The target was a Type VI secretion protein: MGSPVSLKGHMHVCPKVDPGPRPHIGGPVISTQQSFVTVDGIPIATVGDTCICTGVPTNDGIASGSTIANINGKSIARQGDPCDHGGKLTQGVPWLTFE

The starting binder was this nanobody (VHH), numbered sequentially along its chain: EVQLAESGGGLVEPGGSLRLSCAASGRFLVIYKMGWGRQAPGKQRELVATISSSGSTEYVDSVKGRFTISRDNAKNTVYLQMNSLKPEDTAVYYCNAIYLSPTFEIRRSWGQGTQVTVSS

Predicted complex (target, then binder):
């Protein structure tokens, strides 16, 4: 059983709060390291791809992903995979899963 | 794009058996998975069984022990052997495939479906 593959534009949630307070909130994957392998013309996200945190100017990143599937040596990112600020991806392609 | 052709549906009495077949054709680099879903009247389509290119299988709990999925990689064909059929197995059965297109897009295709009716 695997987790649904995440794409550029798929959302993450971010629990981090900067002083002020300034919640990070979360936001979409905005930049992907590869644009070659797609679903509906939308690039598959991989570890190290950039997510925006809409509440702060600092971007988040995808921290880990699939243990068996990669593109150009970067693990495929999936719904539930962690992000660098301590959050996780919340969307994926339900019919396309990898462990 | 991949085209899927199902066959083998029909009317059968409770306790009977049917064997469904589905052949994949068209343009693809690799087929990752093939499988069967079903949709009964008034219900959402549910996945029933899947088989990977390496032969790993998964089944929905309601068919375990009664249904067996298999594939012939040389023919790009998947089979569903359905034994001990029950009225609740009545549905249109759809073949599906998850594949890599020649343009490196990962896609899922569904067939047109084949009717299976289990009634006394």
């Amino acid at each position: 059983m695997g987790s649904p593959v995440s794409l550029k534009g798929h959302m993450h949630v971010c629990p981090k709060v900067d002083p002020g307070p300034r919640p990070h909130i979360g936001g979409p994957v905005i930049s992907t390291q590869q644009s070659f392998v797609t679903v509906d013309g939308i690039p598959i996200a991989t570890v190290g791809d950039t997510c925006i945190c809409t509440g702060v100017p600092t971007n988040d990143g995808i921290a880990s992903g699939s243990t068996i599937a990669n593109i150009n040596g970067k693990s495929i990112a999936r719904q539930g995979d962690p992000c660098d600020h301590g959050g996780k991806l919340t969307q994926g392609v339900p019919w396309l899963t990898f462990e | 794009e991949v085209q899927l052709a199902e066959s083998g549906g029909g009317l059968v009495e409770p306790g009977g058996s049917l064997r469904l077949s589905c052949a994949a054709s068209g343009r693809f680099l690799v087929i990752y998975k093939m499988g069967w879903g079903r949709q009964a009247p008034g219900k959402q389509r549910e996945l029933v069984a899947t088989i990977s290119s390496s032969g790993s299988t998964e089944y929905v709990d309601s068919v375990k022990g009664r249904f067996t999925i298999s594939r012939d990689n040389a023919k790009n064909t998947v089979y569903l052997q359905m034994n001990s059929l029950k009225p609740e197995d009545t549905a249109v059965y759809y073949c599906n495939a998850i594949y890599l297109s020649p343009t490196f897009e990962i896609r899922r295709s569904w067939g047109q479906g084949t009717q299976v009716t289990v009634s006394s």

All structures and binding effects here were computed rather than measured, so experiments might show something different.

## Trial 1: I98→Y

The first swap, I98→Y in the binder's CDR3, was predicted to be very harmful. The isoleucine had rested against the target's W95, and with tyrosine there the nanobody could not be placed reliably. A large ring may not fit beside that tryptophan as a compact aliphatic side chain does.

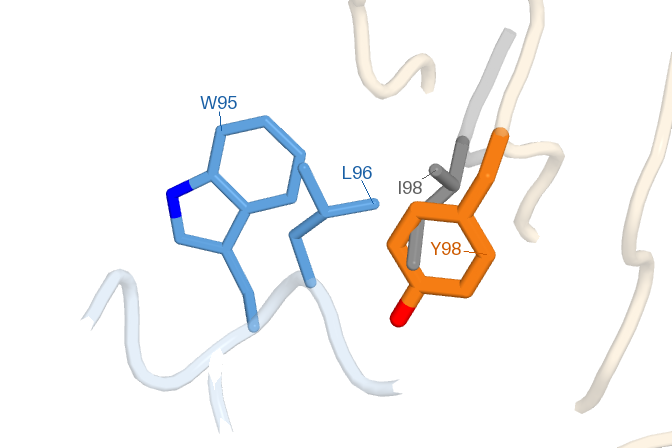
I98→Y beside target W95 and L96, with the old side chain gray, the new one orange and target residues blue. In every panel, a dashed line is a polar contact in that particular model; the discussion ignores those that don't recur across predictions.

## Trial 2: K33→H and F104→V

Pairing K33→H in CDR1 with F104→V in CDR3 came out as strongly harmful in the prediction. K33 had only grazed target T97, whereas F104 lay against target F36 and shared a backbone hydrogen bond with T38. No dependable complex emerged. Losing the aromatic ring is a plausible cause, though the swaps were not tested separately.

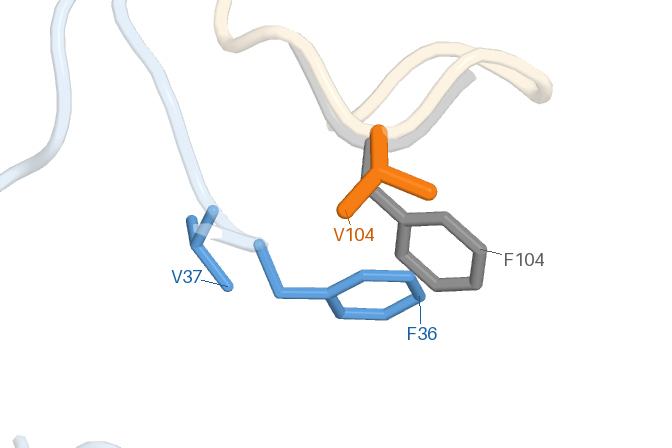
F104→V with target F36 and V37.

## Trial 3: E105→I and I106→L

Together, the CDR3 swaps E105→I and I106→L were predicted to do severe harm. E105 had hydrogen-bonded to the backbone of target D40, and I106 had sat among target V37, W95 and L96. The variant had no convincing placement. Isoleucine cannot make glutamate's side-chain hydrogen bond, and leucine branches differently from isoleucine, so either change could have mattered.

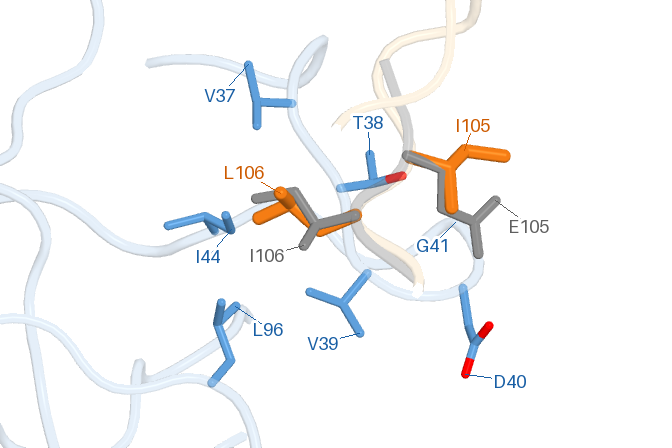
E105→I and I106→L near target V37 through G41, I44 and L96.

## Trial 4: E58→W

In CDR2, E58→W was predicted to be helpful. The glutamate had hardly reached the target's M1, while tryptophan settled against it. A broad indole ring probably offers methionine a better nonpolar partner than a carboxylate does. This variant replaced the starting design as the current lead.

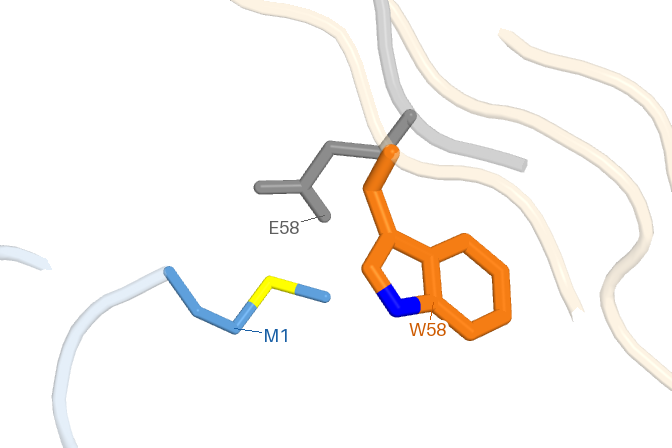
E58→W next to target M1.

## Trial 5: Y32→R and I106→Y

Combining Y32→R in CDR1 with I106→Y was also modelled as helpful. Y32 had merely brushed target F98, but arginine lay against that ring and hydrogen-bonded to the backbone of T97. Y106 kept isoleucine's contacts with target V37, W95 and L96 and its backbone bond to T38, while also reaching I44 and F98.

The larger ring seemed to cover more of this hydrophobic patch, although this trial could not divide the credit. Binder E105 lost hydrogen bonds to target T38 and the G41 backbone, but both swaps joined W58 in the current lead.

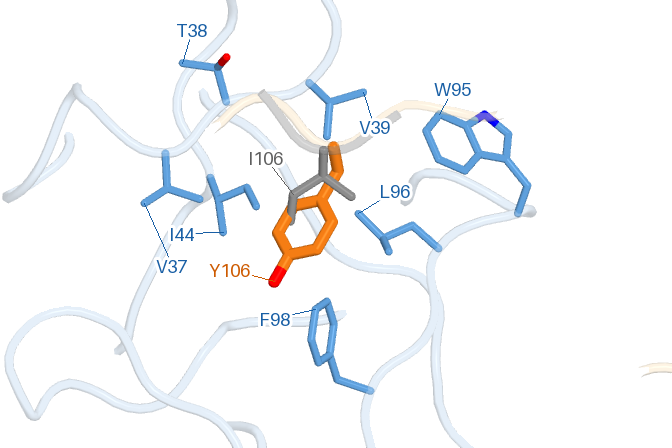
I106→Y among target V37, T38, V39, I44, W95, L96 and F98.

## Trial 6: R32→P and F104→D

R32→P with F104→D was predicted to be highly harmful. Proline gave up arginine's contacts with target T97 and F98. D104 kept the backbone bond to target T38 but touched V37 instead of F36. New hydrogen bonds from binder K33 to the target backbone at M1 and T97 apparently could not make up for those losses, or for a charge on a nonpolar surface.

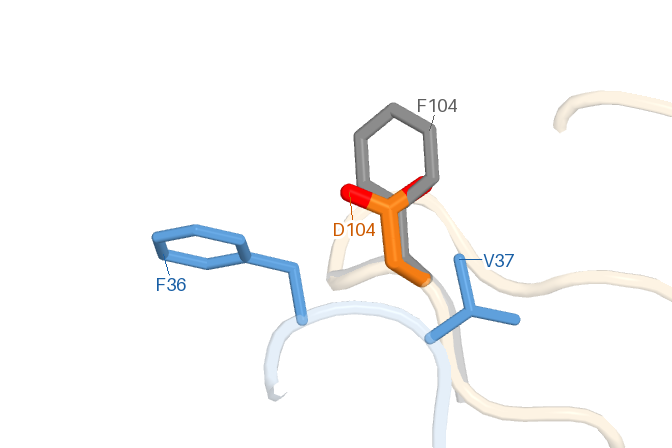
F104→D alongside target F36 and V37.

## Trial 7: F104→Y

F104→Y was predicted to be harmless, with no real gain. Tyrosine preserved the contact with target F36 and the backbone bond to T38, and also touched V37. The ring presumably did the work with or without a hydroxyl, and the current lead kept F104.

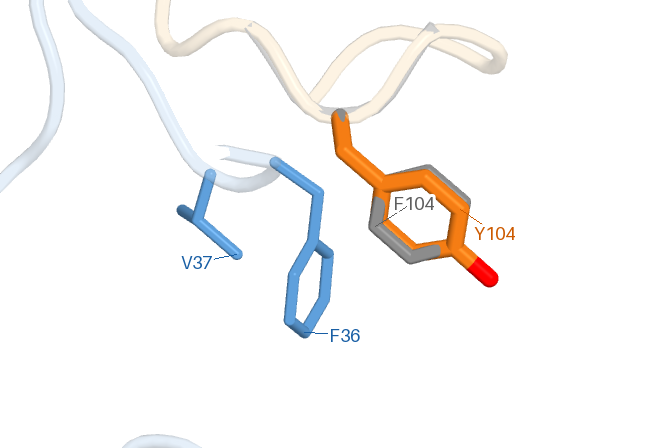
F104→Y shown with target F36 and V37.

## Trial 8: R107→Y

The prediction for R107→Y in CDR3 was very harmful. Arginine had made only glancing contact with target W95, yet the variant could not be positioned with any confidence. So faint a contact does not explain so large an effect.

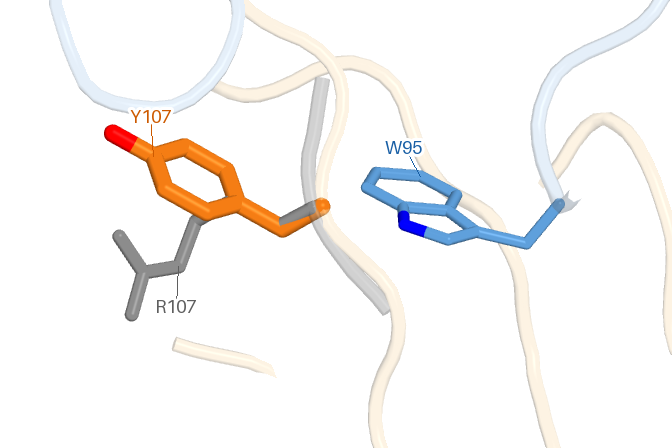
An overlay of R107→Y near target W95.

## Trial 9: E105→Y

E105→Y was computed to be severely harmful. Glutamate had sat close to the like charge of target D40 while hydrogen-bonding to its backbone. Tyrosine removed that charge, but no trustworthy complex remained. A bulky ring may be a poor match for this polar stretch of loop.

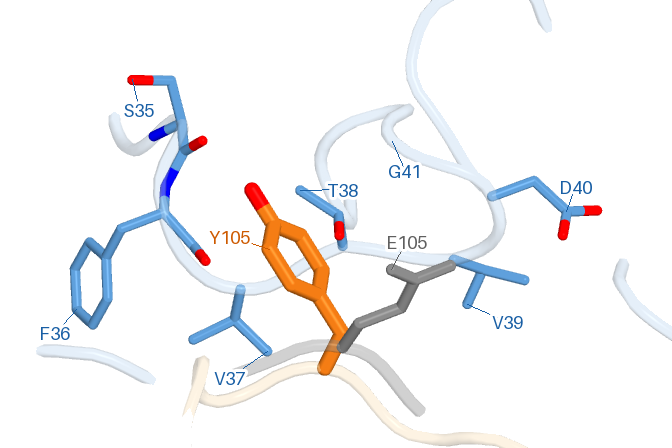
An overlay of E105→Y beside target S35 through G41.

## Trial 10: E105→D

Shortening the same side chain with E105→D was predicted to be helpful. Aspartate nestled against target T38 and D40, kept the bond to the D40 backbone, and added hydrogen bonds to T38 and the G41 backbone. The close approach of like charges also disappeared, suggesting that the shorter reach placed the carboxylate better.

Nearby, binder Y106 gained contact with target V39 and a backbone bond to D40, and binder R32 reached target L96. Binder W58 no longer rested on target M1. D105 was carried into the current lead.

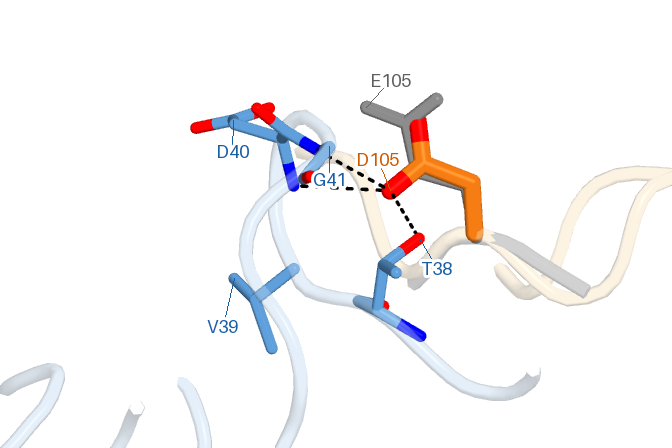
E105→D with target T38, V39, D40 and G41.

## Trial 11: R108→Y

R108→Y in CDR3 was harmful in the prediction. Both side chains lay against target W95, and binder Y106 now touched it too. However, binder D105 came close to the negative charge of target D40. That repulsion, or the loss of arginine's positive charge, may have outweighed the added packing.

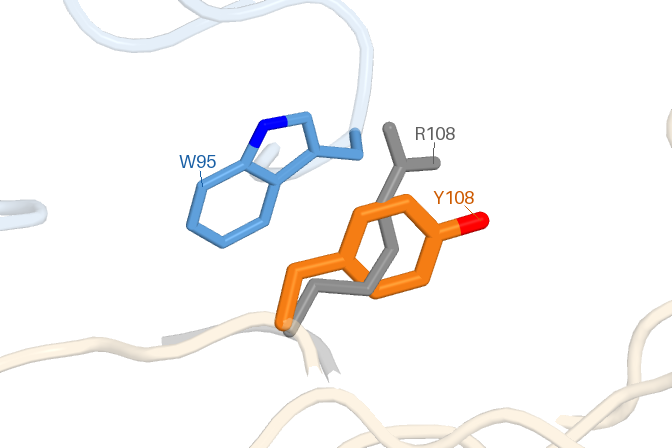
R108→Y beside target W95.

## Trial 12: F104→L

With F104→L, the predicted harm was large. Phenylalanine had covered target F36 and V37, and the leucine variant found no reliable binding position. Since tyrosine had been tolerated, the site seemed to need a flat aromatic face, with hydrophobicity alone falling short.

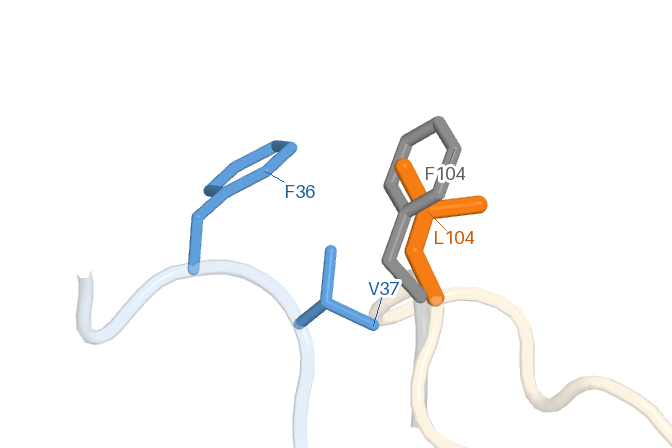
An overlay of F104→L at target F36 and V37.

## Trial 13: R32→M

R32→M was predicted to be very harmful. Arginine had lain along target L96 and F98 and bonded to the T97 backbone. Methionine made no lasting contact, and the nanobody sat differently on the target. It is long and flexible too, but lacks the hydrogen-bond donors that may have helped hold this design in place.

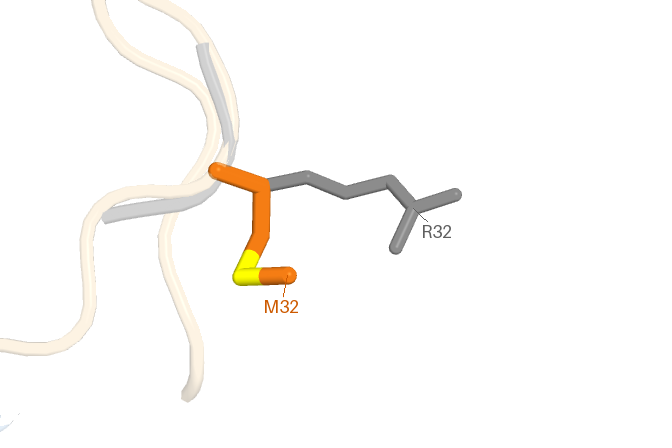
An overlay of R32→M, with no target residues drawn.

## Trial 14: D105→I and R107→I

The double swap D105→I and R107→I was modelled as strongly harmful. Aspartate had hydrogen-bonded to target T38, D40 and G41, while R107 only skimmed target D40 and W95. No credible complex was obtained. Removing the polar network is a likely contributor, but replacing R107 alone had also been costly in trial 8.

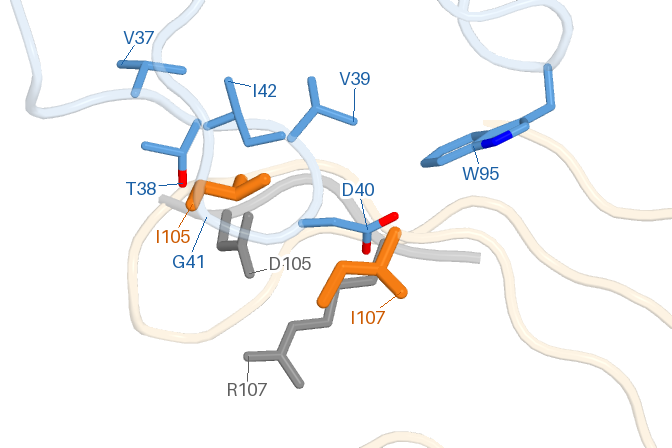
An overlay of D105→I and R107→I near target V37 through I42 and W95.

## Trial 15: Y106→K

Y106→K was predicted to be highly harmful. Tyrosine had touched target V37, V39, I44, L96 and F98, with backbone bonds to T38 and D40. Lysine held no consistent contact, and the binder adopted another orientation, probably because burying a charge among those nonpolar residues is expensive.

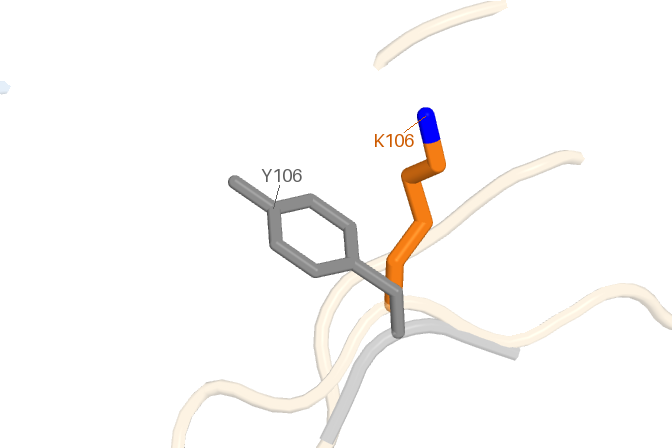
An overlay of Y106→K, drawn without target residues.

## Trial 16: Y106→I

Restoring the original residue with Y106→I was computed to be harmful. Isoleucine kept both backbone bonds and touched target V39, W95 and L96, but lost V37, I44 and F98. Binder R32 also lost its contact with target L96 and its bond to T97. This single swap supported a contribution from tyrosine itself, perhaps through both filling the patch and steadying the arginine.

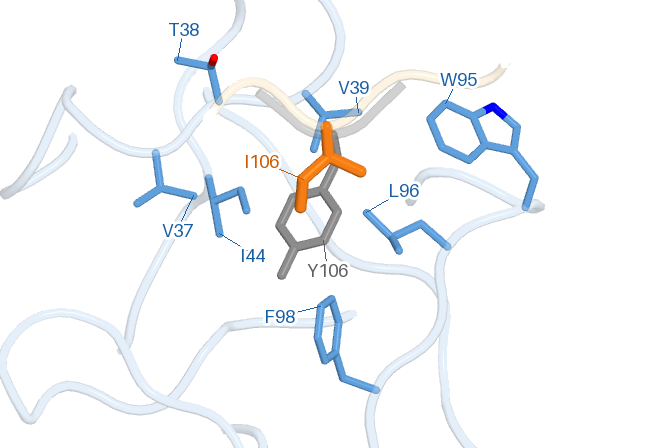
Y106→I among target V37, T38, V39, I44, W95, L96 and F98.

## Trial 17: F104→W

F104→W appeared harmless, leaving predicted binding about the same. Tryptophan reproduced the contacts with target F36 and V37 and the backbone bond to T38. There seemed to be room for a bigger ring but little to gain from it, so F104 stayed.

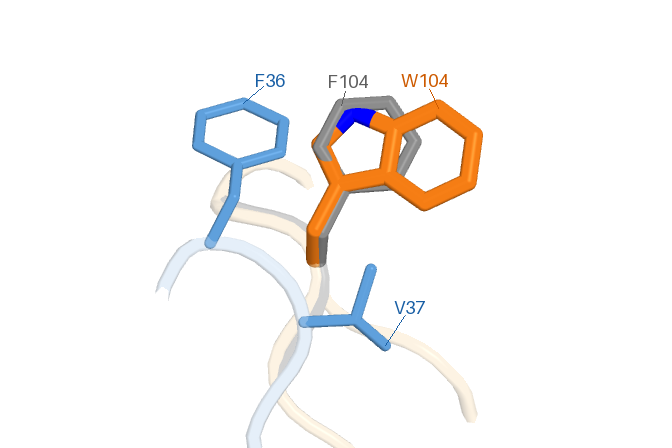
F104→W next to target F36 and V37.

## Trial 18: R32→L and D105→P

R32→L together with D105→P was predicted to be very harmful. The binder shifted on the target, where leucine still touched L96 and F98 but made no bond to T97. Proline had no persistent contact in place of aspartate's network and may also have distorted CDR3. Either swap could have been responsible.

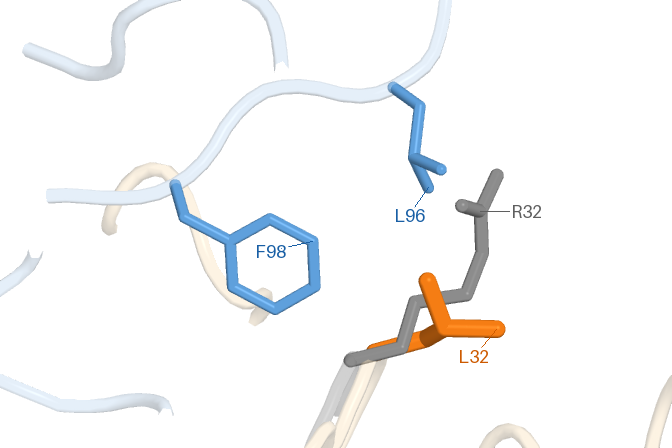
An overlay of R32→L with target L96 and F98.

## The best design and what the predictions favor

The lead from trial 10 finished as the best design, carrying Y32→R, E58→W, E105→D and I106→Y. Its interface was modelled with confidence, and it was predicted to be far better than the start.

Final sequence: EVQLAESGGGLVEPGGSLRLSCAASGRFLVIRKMGWGRQAPGKQRELVATISSSGSTWYVDSVKGRFTISRDNAKNTVYLQMNSLKPEDTAVYYCNAIYLSPTFDYRRSWGQGTQVTVSS

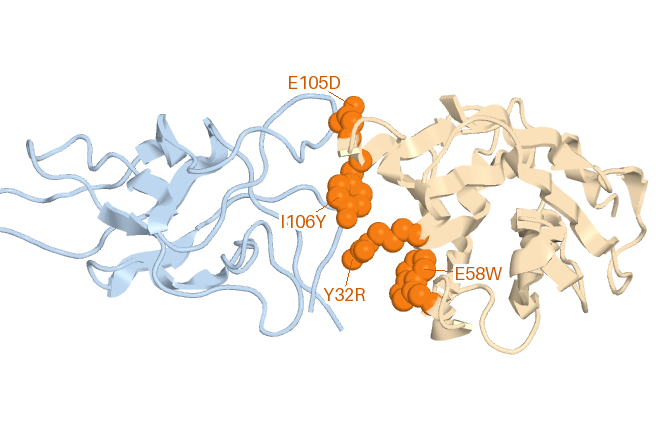
The whole final complex, with the target pale blue, the binder pale orange and side chains that differ from the start as orange spheres.

For this target, the predictions favor a CDR3 that pairs its backbone with the target loop at T38 and D40 and presents three distinct side chains. Binder position 104 wants an aromatic ring against target F36 and V37, with F, Y and W about equal. Position 105 does best with a short hydrogen-bond acceptor, aspartate, for target T38, D40 and G41. Position 106 prefers tyrosine, spanning the target's hydrophobic V37, V39, I44, L96 and F98.

Around that core, the predictions favor binder R32, which combines packing with a bond to the target's T97 backbone, and binder I98 and R108 against target W95. Binder W58 helped when introduced, although its contact did not persist. They argue against nonaromatic residues at 104, hydrophobic residues or proline at 105, lysine at 106, methionine at 32, and tyrosine at 98 or 108. They also favor keeping binder R107, even though its contacts do not show why.